# A helical minibinder against a Hymenobacter lipocalin

The target was a lipocalin family protein from Hymenobacter; lipocalins typically fold into a β-barrel.

Target sequence: MLTRIARTTYFALFALLGASSCKKEEPASLEGRWNLTSATLHYYDGADKRIYVQKRTPAPSVAPMAIASSSIINYHTPDTRYAPLVFAQQGRQLTFYFQEGVGIPLEERIVLGLSEKSLTIRWRHRSAANGTYVIEDDYYSRKSGY

The starting binder, 65 residues long: MKKLTKEEKIIVELSKIFGADFFYNMVKKYRRMGMGGEPFTKREAKIIEKLAEEKEKEKKKKNKN

The predicted pose of the binder on its target:
């Protein structure tokens, strides 16, 4: 009885849903190669007061961050060796692991912004001893040529 | 002793507030994982390492007593 009723209404809804693709609007992808353009560190004391702001532009030799899939990120290392990390994404939160799949998380990051050309990632450096912390915002531009 | 830049003096002062180990752990994280903005120059990283070494020497002196 219920199977007959459900069939007739979904046909018209499929046609309407297809019309929304006329805009060709696709969400920006995290995958790609990303050049770090700047980083800003916000230093907070144990009373949540921002006491210093440090702005840095990376050296030209810093290699692009390559996000090869929804689970693998390749970061620049100081000795030029390749050091891939595995990650999982839940909403805007990224959780990073050493290259052995799921295990004890190393780090967590938050995607603050993502567009076709820009990516902003936030992470926190917390002191265990006295409630001080640093919030780092990393700004990336997508490397052209793909 | 040595002539420090303005930014290097600020790192020294921040290490008093955050703890010398805090900055050392940040430097280690950037080196090990290659993550983040790499906010420290090579010279600044050496200053951070020296501050952490001095803290370790103080801890060893306390343990002798």
């Amino acid at each position: 009885m219920l199977t007959r009723i459900a069939r007739t209404t979904y046909f018209a809804l499929f046609a309407l849903l297809g019309a929304s693709s006329c805009k060709k609007e696709e969400p920006a992808s995290l995958e790609g190669r990303w050049n770090l353009t700047s980083a800003t560190l916000h230093y907070y004391d144990g009373a949540d007061k921002r006491i210093y702001v440090q702005k840095r532009t990376p050296a030209p030799s810093v290699a692009p961050m390559a996000i090869a899939s929804s689970s693998i990120i390749n970061y620049h290392t100081p000795d030029t060796r390749y050091a891939p990390l595995v990650f999982a994404q839940q909403g805007r939160q990224l959780t990073f692991y050493f290259q052995e799949g799921v295990g004890i998380p190393l780090e967590e990051r938050i995607v603050l912004g993502l567009s076709e050309k820009s990516l902003t990632i936030r992470w926190r450096h917390r002191s265990a001893a006295n409630g001080t912390y640093v919030i780092e915002d990393d700004y990336y531009s997508r490397k052209s040529g793909y | 002793m040595k002539k420090l830049t303005k930014e290097e003096k600020i790192i020294v002062e921040l290490s008093k507030i955050f703890g010398a180990d805090f900055f050392y752990n940040m430097v280690k994280k950037y080196r090990r994982m290659g993550m983040g903005g790499e906010p420290f120059t090579k010279r600044e990283a050496k200053i951070i390492e020296k501050l952490a070494e001095e803290k370790e020497k103080e801890k060893k002196k306390k343990n002798k007593n």

The site spanned the target's strands and adjoining loops, mixing nonpolar surface (L41, Y43, I51, Y52, V134) with polar groups (Q54, R56, H125, E136). All structures and binding effects here were computed by a model, and none was measured. Each design was compared with the best so far, called the reference. Edits always refer to binder positions.

## E7I, M26L, G36Y

Binder E7 hydrogen-bonded to target Y52 and Q54 and formed a salt bridge with R56; M26 lay against target H125, and loop residue G36 made only glancing contact. The design was predicted to be a much weaker binder. Y36 gained hydrogen bonds to target E136 and D138, but the binder shifted, I7 could not replace the polar bonds, and F22 left target H125, R126 and S127. These losses probably outweighed the gain.

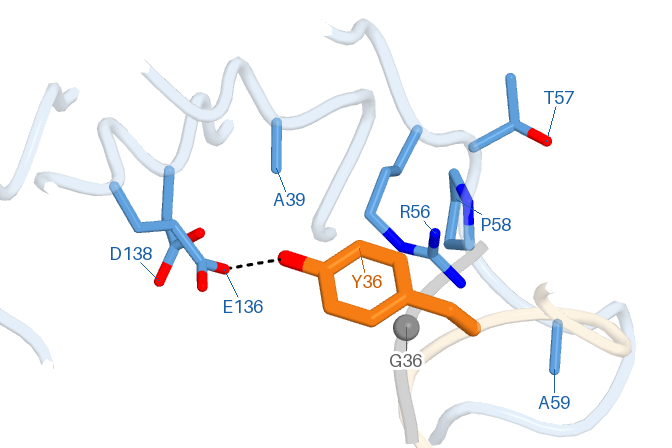
G36Y near target R56, E136 and D138, with the old side chain gray, the new one orange and target residues blue. Only one of the repeated predictions is pictured each time, with dashes for its possible hydrogen bonds; the text follows the consensus of the predictions, so the two can differ.

## K29V, M35K, E44K

The binder's K29 and E44 formed salt bridges with target E107 and R56, respectively, while M35 rested on target L85, F96 and R109. Together, the edits were predicted to be strongly deleterious. No reliable pose emerged, perhaps because both ion pairs were removed and K44 could repel the arginine.

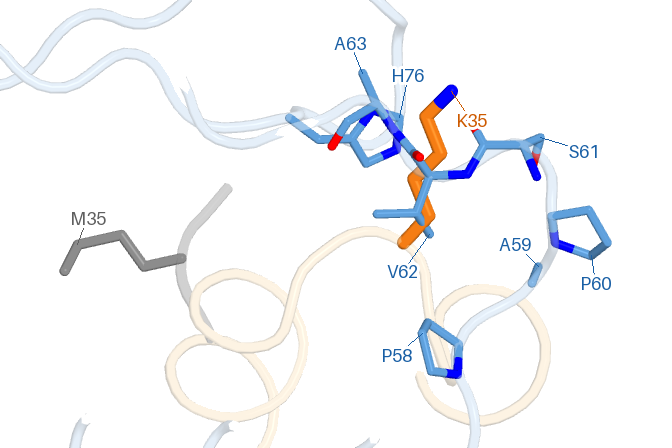
M35K beside target P58, A59 and V62.

## I10F, F18H, E44D

In helix 1, I10 touched target Y52 and F18 nestled among target Y43, T132, Y133 and V134; in helix 3, E44 paired with target R56. The model found binding far less likely and could not place the binder with confidence. Histidine may have been too polar for the phenylalanine's niche.

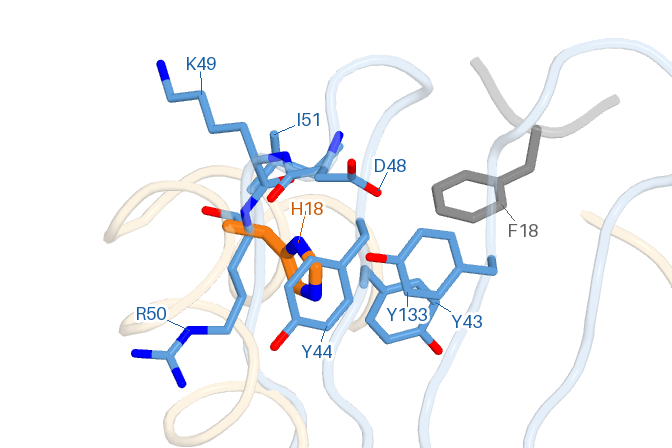
F18H among target Y43, I51 and Y133.

## M33L, G37S, F40L

Binder M33 leaned on target E107, the G37 backbone hydrogen-bonded to target E136, and F40 grazed target Y43, Q54 and R56. This set was predicted to be very harmful, and the pose was uncertain. Glycine allows backbone angles that serine disfavors, so the loop may have been strained.

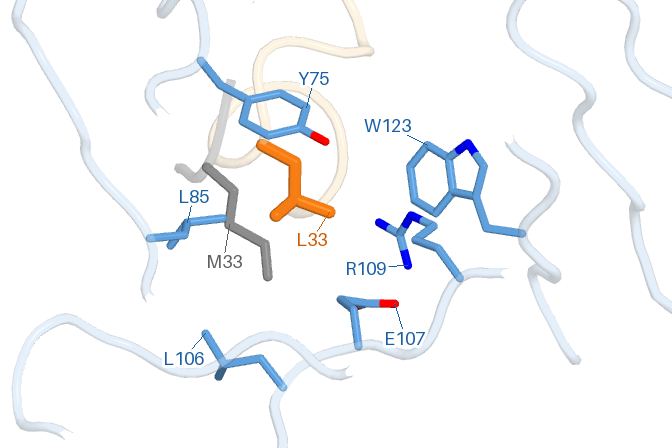
M33L near target E107, R109 and W123.

## L14Y, F18V, F22E

Binder L14 covered target Y43, I51 and Y52, F18 sat between target Y43 and V134, and F22 lay along target H125, R126, S127 and V134. A much weaker binder was expected, with no dependable pose. Trading two aromatic rings for a small side chain and a charge probably dismantled the nonpolar contact.

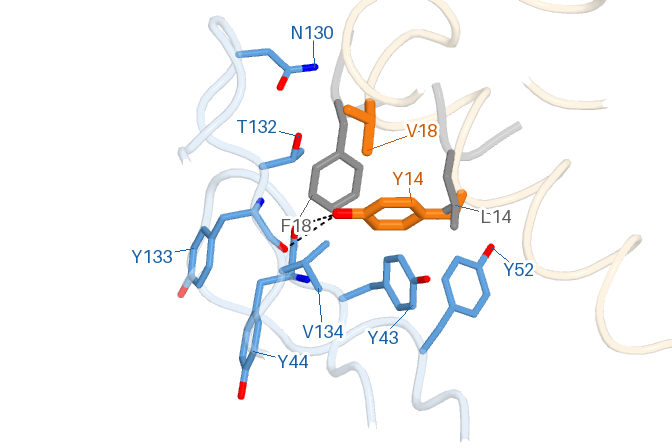
L14Y and F18V with target Y43, Y52 and V134.

## F23M, Y24L, G36N

In helix 2, F23 touched target Y43 and Y24 had no lasting contact; in the loop, G36 brushed target L36, W123, E136 and D138. By the model, this design was more likely to bind, and it became the reference. M23 stayed on target Y43, while L24 and N36 made no consistent contact. The binder moved, bringing M26, M33 and E38 onto target V134, Y75 and P58, respectively, and breaking E7's bond to target Q54. Any benefit thus seemed indirect.

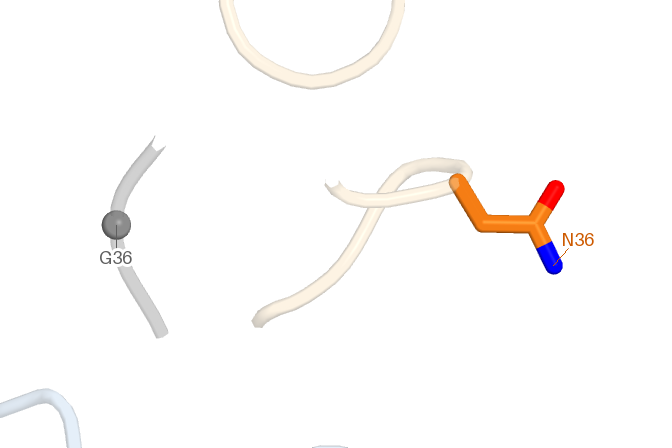
G36N, with no target residue near enough to draw.

## K29R, M33Q, F40L

Binder K29 paired with target E107, M33 now lay on target Y75, R109 and W123, and F40 skimmed target Q54 and its neighbors. The prediction was strongly deleterious. In a shifted pose, R29 kept its charge but lost the salt bridge, Q33 moved to target H76 and T77, and Y30 left target W123. Helix 2 had apparently lost some of its grip.

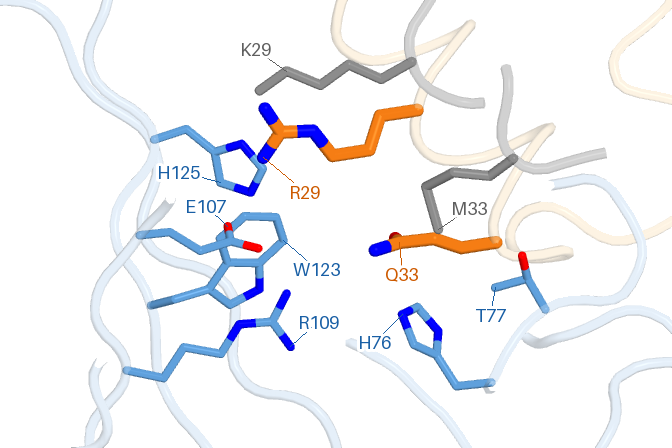
M33Q and K29R with target H76, T77, E107 and W123.

## M35K, E38S, K55A

In the binder's loop, M35 only grazed target L36 and V62, and E38 rested on target P58 and V62; K55 had no regular contact. The edits were predicted to be beneficial and were carried forward. K35 met target A59 through packing and a backbone-to-backbone hydrogen bond, while S38 and A55 touched little or nothing. The binder resettled, with Y30 on target L41 and K29 moving from target E107 to P78. The new backbone bond may have steadied the loop. M35K had also appeared in an unfavorable design, so its context evidently mattered.

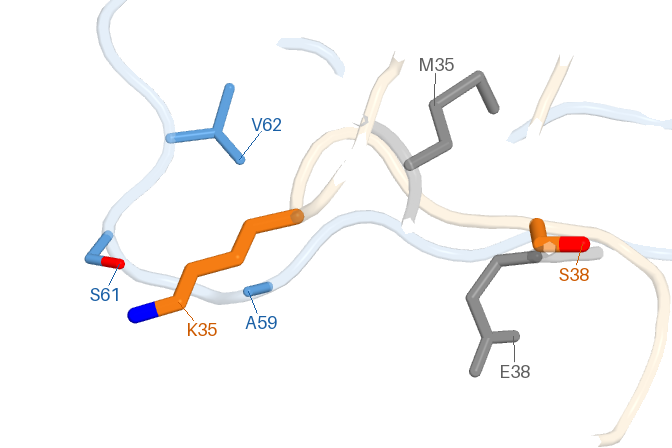
M35K and E38S beside target A59, S61 and V62.

## I10W, L14M, F18I

Binder I10 and L14 shared target Y52, while L14 and F18 shared target Y43, with F18 extending to V134. Binding became far less likely in the model, which gave no trustworthy pose. All three replacements were hydrophobic, suggesting that this face of helix 1 also needed the appropriate shape.

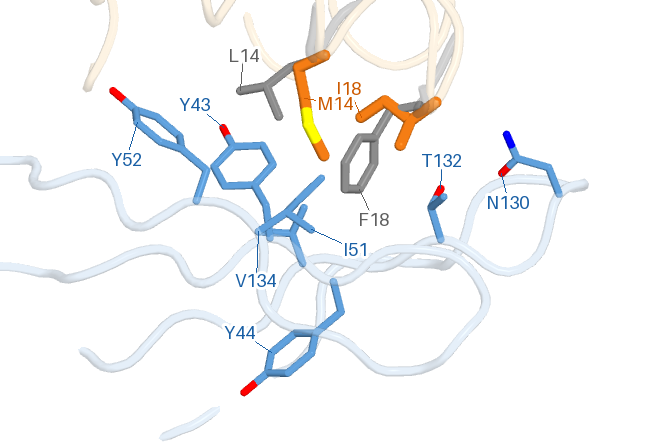
F18I and L14M against target Y43, Y52 and V134.

## N36I, G37K, S38F

The backbones of binder N36 and G37 hydrogen-bonded to target R56, which S38 brushed; N36 also touched target V62. These edits were predicted to be highly harmful. K37 formed salt bridges with target E136 and D138, and I36 reached target H76, but F38 added little. Both original backbone bonds disappeared, as did K35's bond to target A59, a loss the new ion pairs apparently could not offset.

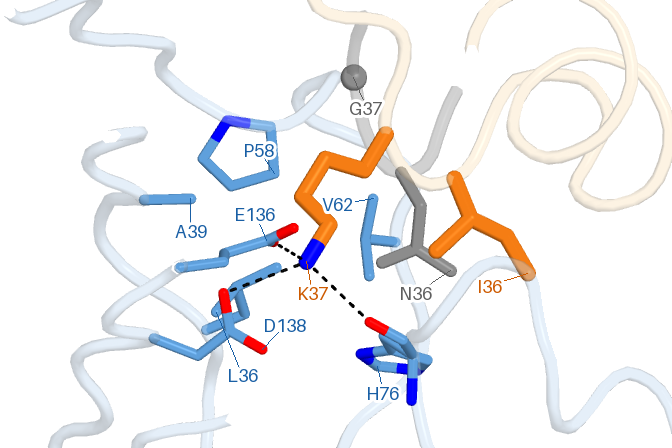
N36I and G37K with target V62, H76, E136 and D138.

## F18I, Y30H, N36L

Binder F18 occupied its niche by target Y43, and N36 held target R56 and V62. Y30 packed against target L41, R56, P78 and H125 and hydrogen-bonded to H125 and E136. The design was expected to be a weaker binder. As the pose shifted, I18 retained only target Y43 and T132, H30 kept the bond to target E136 but not H125, and L36 moved to target A63. The smaller side chains at 18 and 30 probably filled their sites less well.

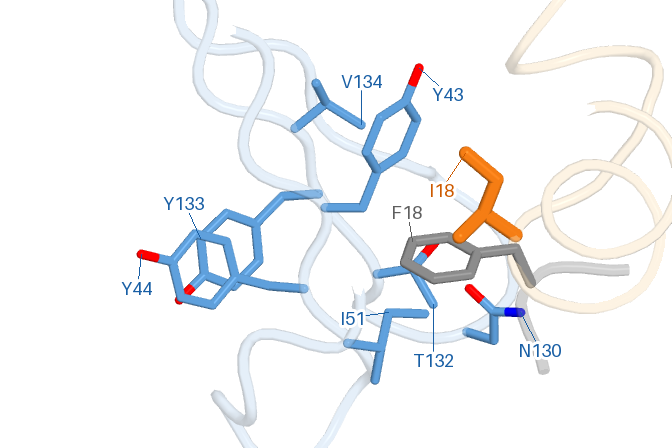
F18I among target Y43, T132, Y133 and V134.

## E8D, S15V, E44A

Binder E8 and S15 had no persistent target contact, and E44 by now only brushed target Q54. The model predicted a stronger binder, which became the reference. None of the new residues touched the target consistently, although K29 gained packing on target D79 and F40 on target Q54. The contacts did not clearly explain the improvement.

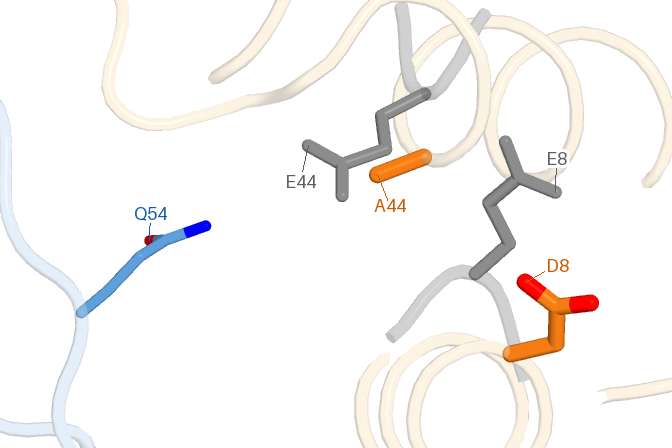
E44A and E8D, shown with target Q54.

## Y30Q, R32F, G37M

Binder Y30 bridged target L41, R56, P78, H125 and E136, whereas R32 lightly touched target P78 and G37 skirted target R56, T57 and P58. Predicted binding fell sharply, leaving the pose unresolved. Glutamine can form hydrogen bonds, but probably could not supply the tyrosine's broad packing surface.

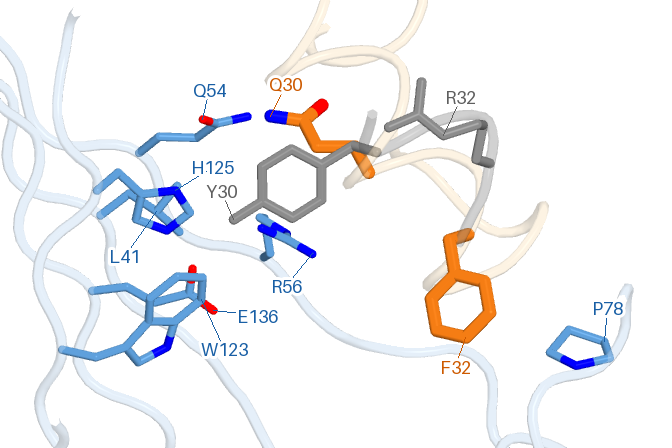
Y30Q and R32F near target L41, P78, H125 and E136.

## I17Y, F18K, K29R

Binder I17 lay on target I51 and made a backbone hydrogen bond to target N130, and F18 adjoined target Y43 and V134. K29 formed a salt bridge with target D79 and a hydrogen bond to H125. The combination was predicted to be severely deleterious, with no convincing pose. Placing a charge in the largely nonpolar niche at 18 was a plausible cause.

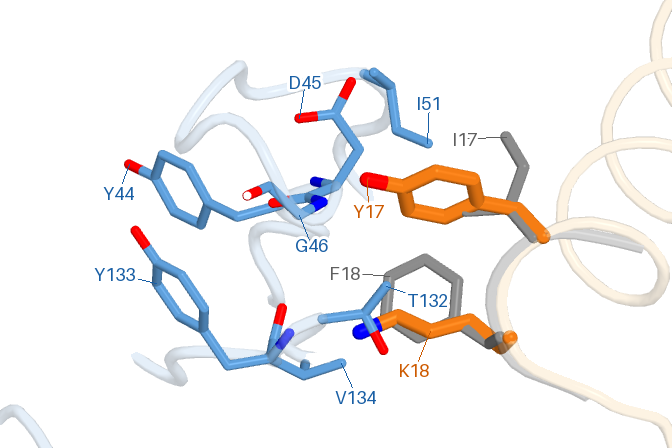
F18K and I17Y beside target I51, T132 and V134.

## F22K, K29Y, S38N

Binder F22 covered target S127, A128 and V134, K29 engaged target P78, D79 and H125, and S38 grazed target R56. This design was much less likely to bind, by the model, and its placement was uncertain. Helix 2 had given up an aromatic contact and an ion pair, either of which could have mattered.

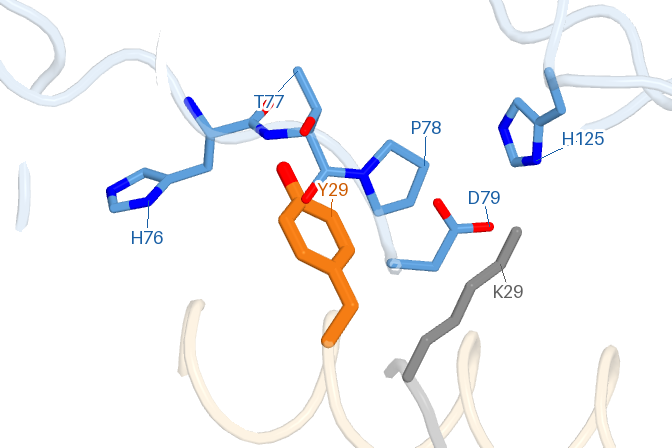
K29Y near target P78, D79 and H125.

## M23F, R32Y, K35I

Binder M23 touched target Y43, R32 brushed target P78, and K35 held target A59. A far weaker binder was predicted. F23 still met target Y43, while Y32 reached target F98 and L106 and I35 reached target M65 and R109. These nonpolar contacts may have drawn the binder into its altered pose, which sacrificed the links to target A59 and D79.

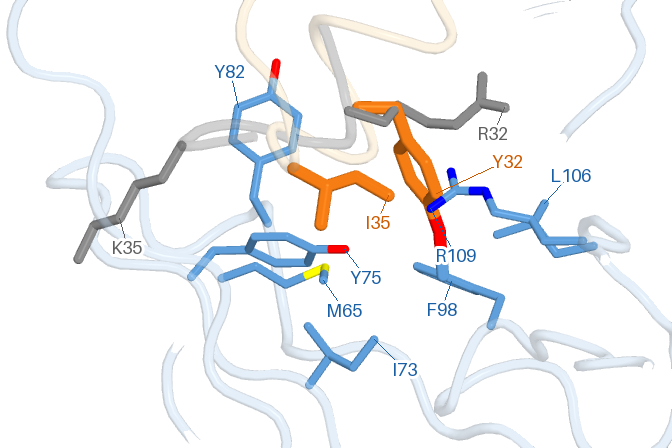
K35I and R32Y with target M65, F98, L106 and R109.

## I17V, F18G, K35E

Binder I17 contacted target I51 and N130, F18 filled the space by target Y43 and V134, and K35 bonded to the backbone of target A59. The model judged the edits very harmful and settled on no clear pose. Removing the ring and shortening its neighbor probably left a gap under helix 1.

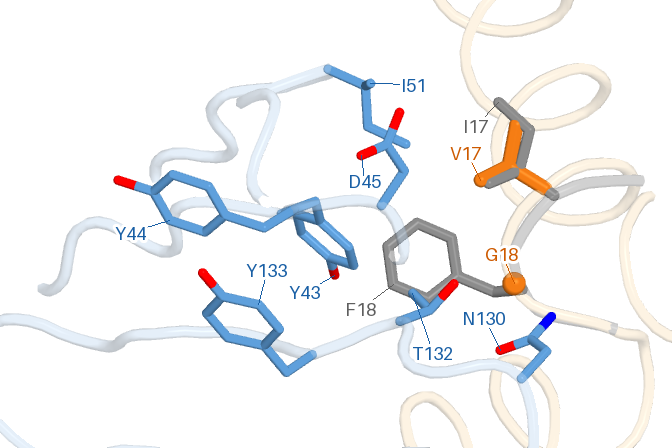
F18G and I17V among target Y43, I51 and T132.

## K29E, Y30H, F40M

Binder K29 paired with target D79, Y30 hydrogen-bonded to target H125 and E136, and F40 rested on target Q54. The expected result was much weaker binding. In a displaced pose, E29 retained only target H125, H30 only target R56, and M40 no stable contact. Repulsion between E29 and target D79 may have contributed.

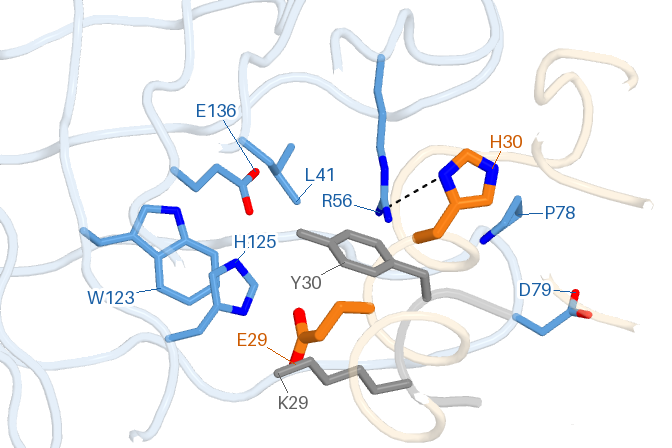
Y30H and K29E with target R56, D79, H125 and E136.

## F18R, K29Y, R32Q

Binder F18 packed against target Y43, T132, Y133 and V134, K29 held target D79 and H125, and R32 skimmed target P78. The edits were predicted to be strongly deleterious, and no credible pose was found. The likely costs were a charge in the nonpolar niche and the loss of the salt bridge.

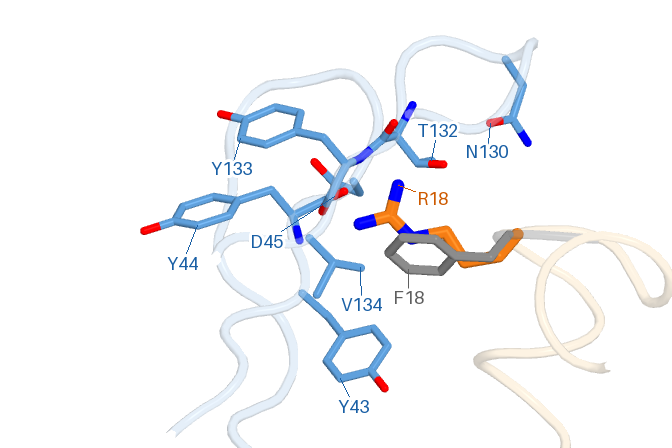
F18R beside target Y43, T132, Y133 and V134.

## The resulting binder

The best design combined F23M, Y24L and G36N with M35K, E38S and K55A, and then E8D, S15V and E44A. It was predicted to be a much stronger binder than the start, with a confidently modelled interface.

Final sequence: MKKLTKEDKIIVELVKIFGADFMLNMVKKYRRMGKNGSPFTKRAAKIIEKLAEEAEKEKKKKNKN

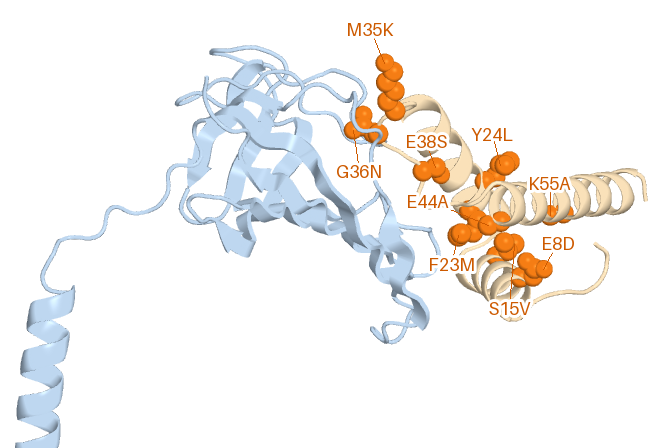
The final complex, with the target pale blue, the binder pale orange and the side chains that differ from the start as orange spheres.

## What this target wants from a binder

Because edits came in threes, preferences at single positions remained inferences. The predictions favored a nonpolar face on helix 1, with binder I10, L14 and I17 over target Y43, I51 and Y52, and phenylalanine at 18 between target Y43 and V134. Every design that replaced F18 was predicted to be worse, whether the substitute was small, aliphatic, polar or charged.

On helix 2, they favored an aromatic F22 against target S127, A128 and V134, methionines at 23 and 26 on target Y43, and M33 on target T77 and P78. Lysine at 29 supplied a charge for target D79, and even designs with arginine there fared poorly. Tyrosine at 30 combined ring packing with hydrogen bonds to target H125 and E136.

In the binder's loop, the favored arrangement had K35, N36 and P39 making backbone hydrogen bonds to target A59, R56 and Q54, respectively, with glycine kept at 37 and F40 on target Q54. The predicted gains all came from editing this loop and peripheral positions. The predictions disfavored charges at 18 or 22, smaller residues at 30, and bulky hydrophobic additions to the loop, even when these made new contacts.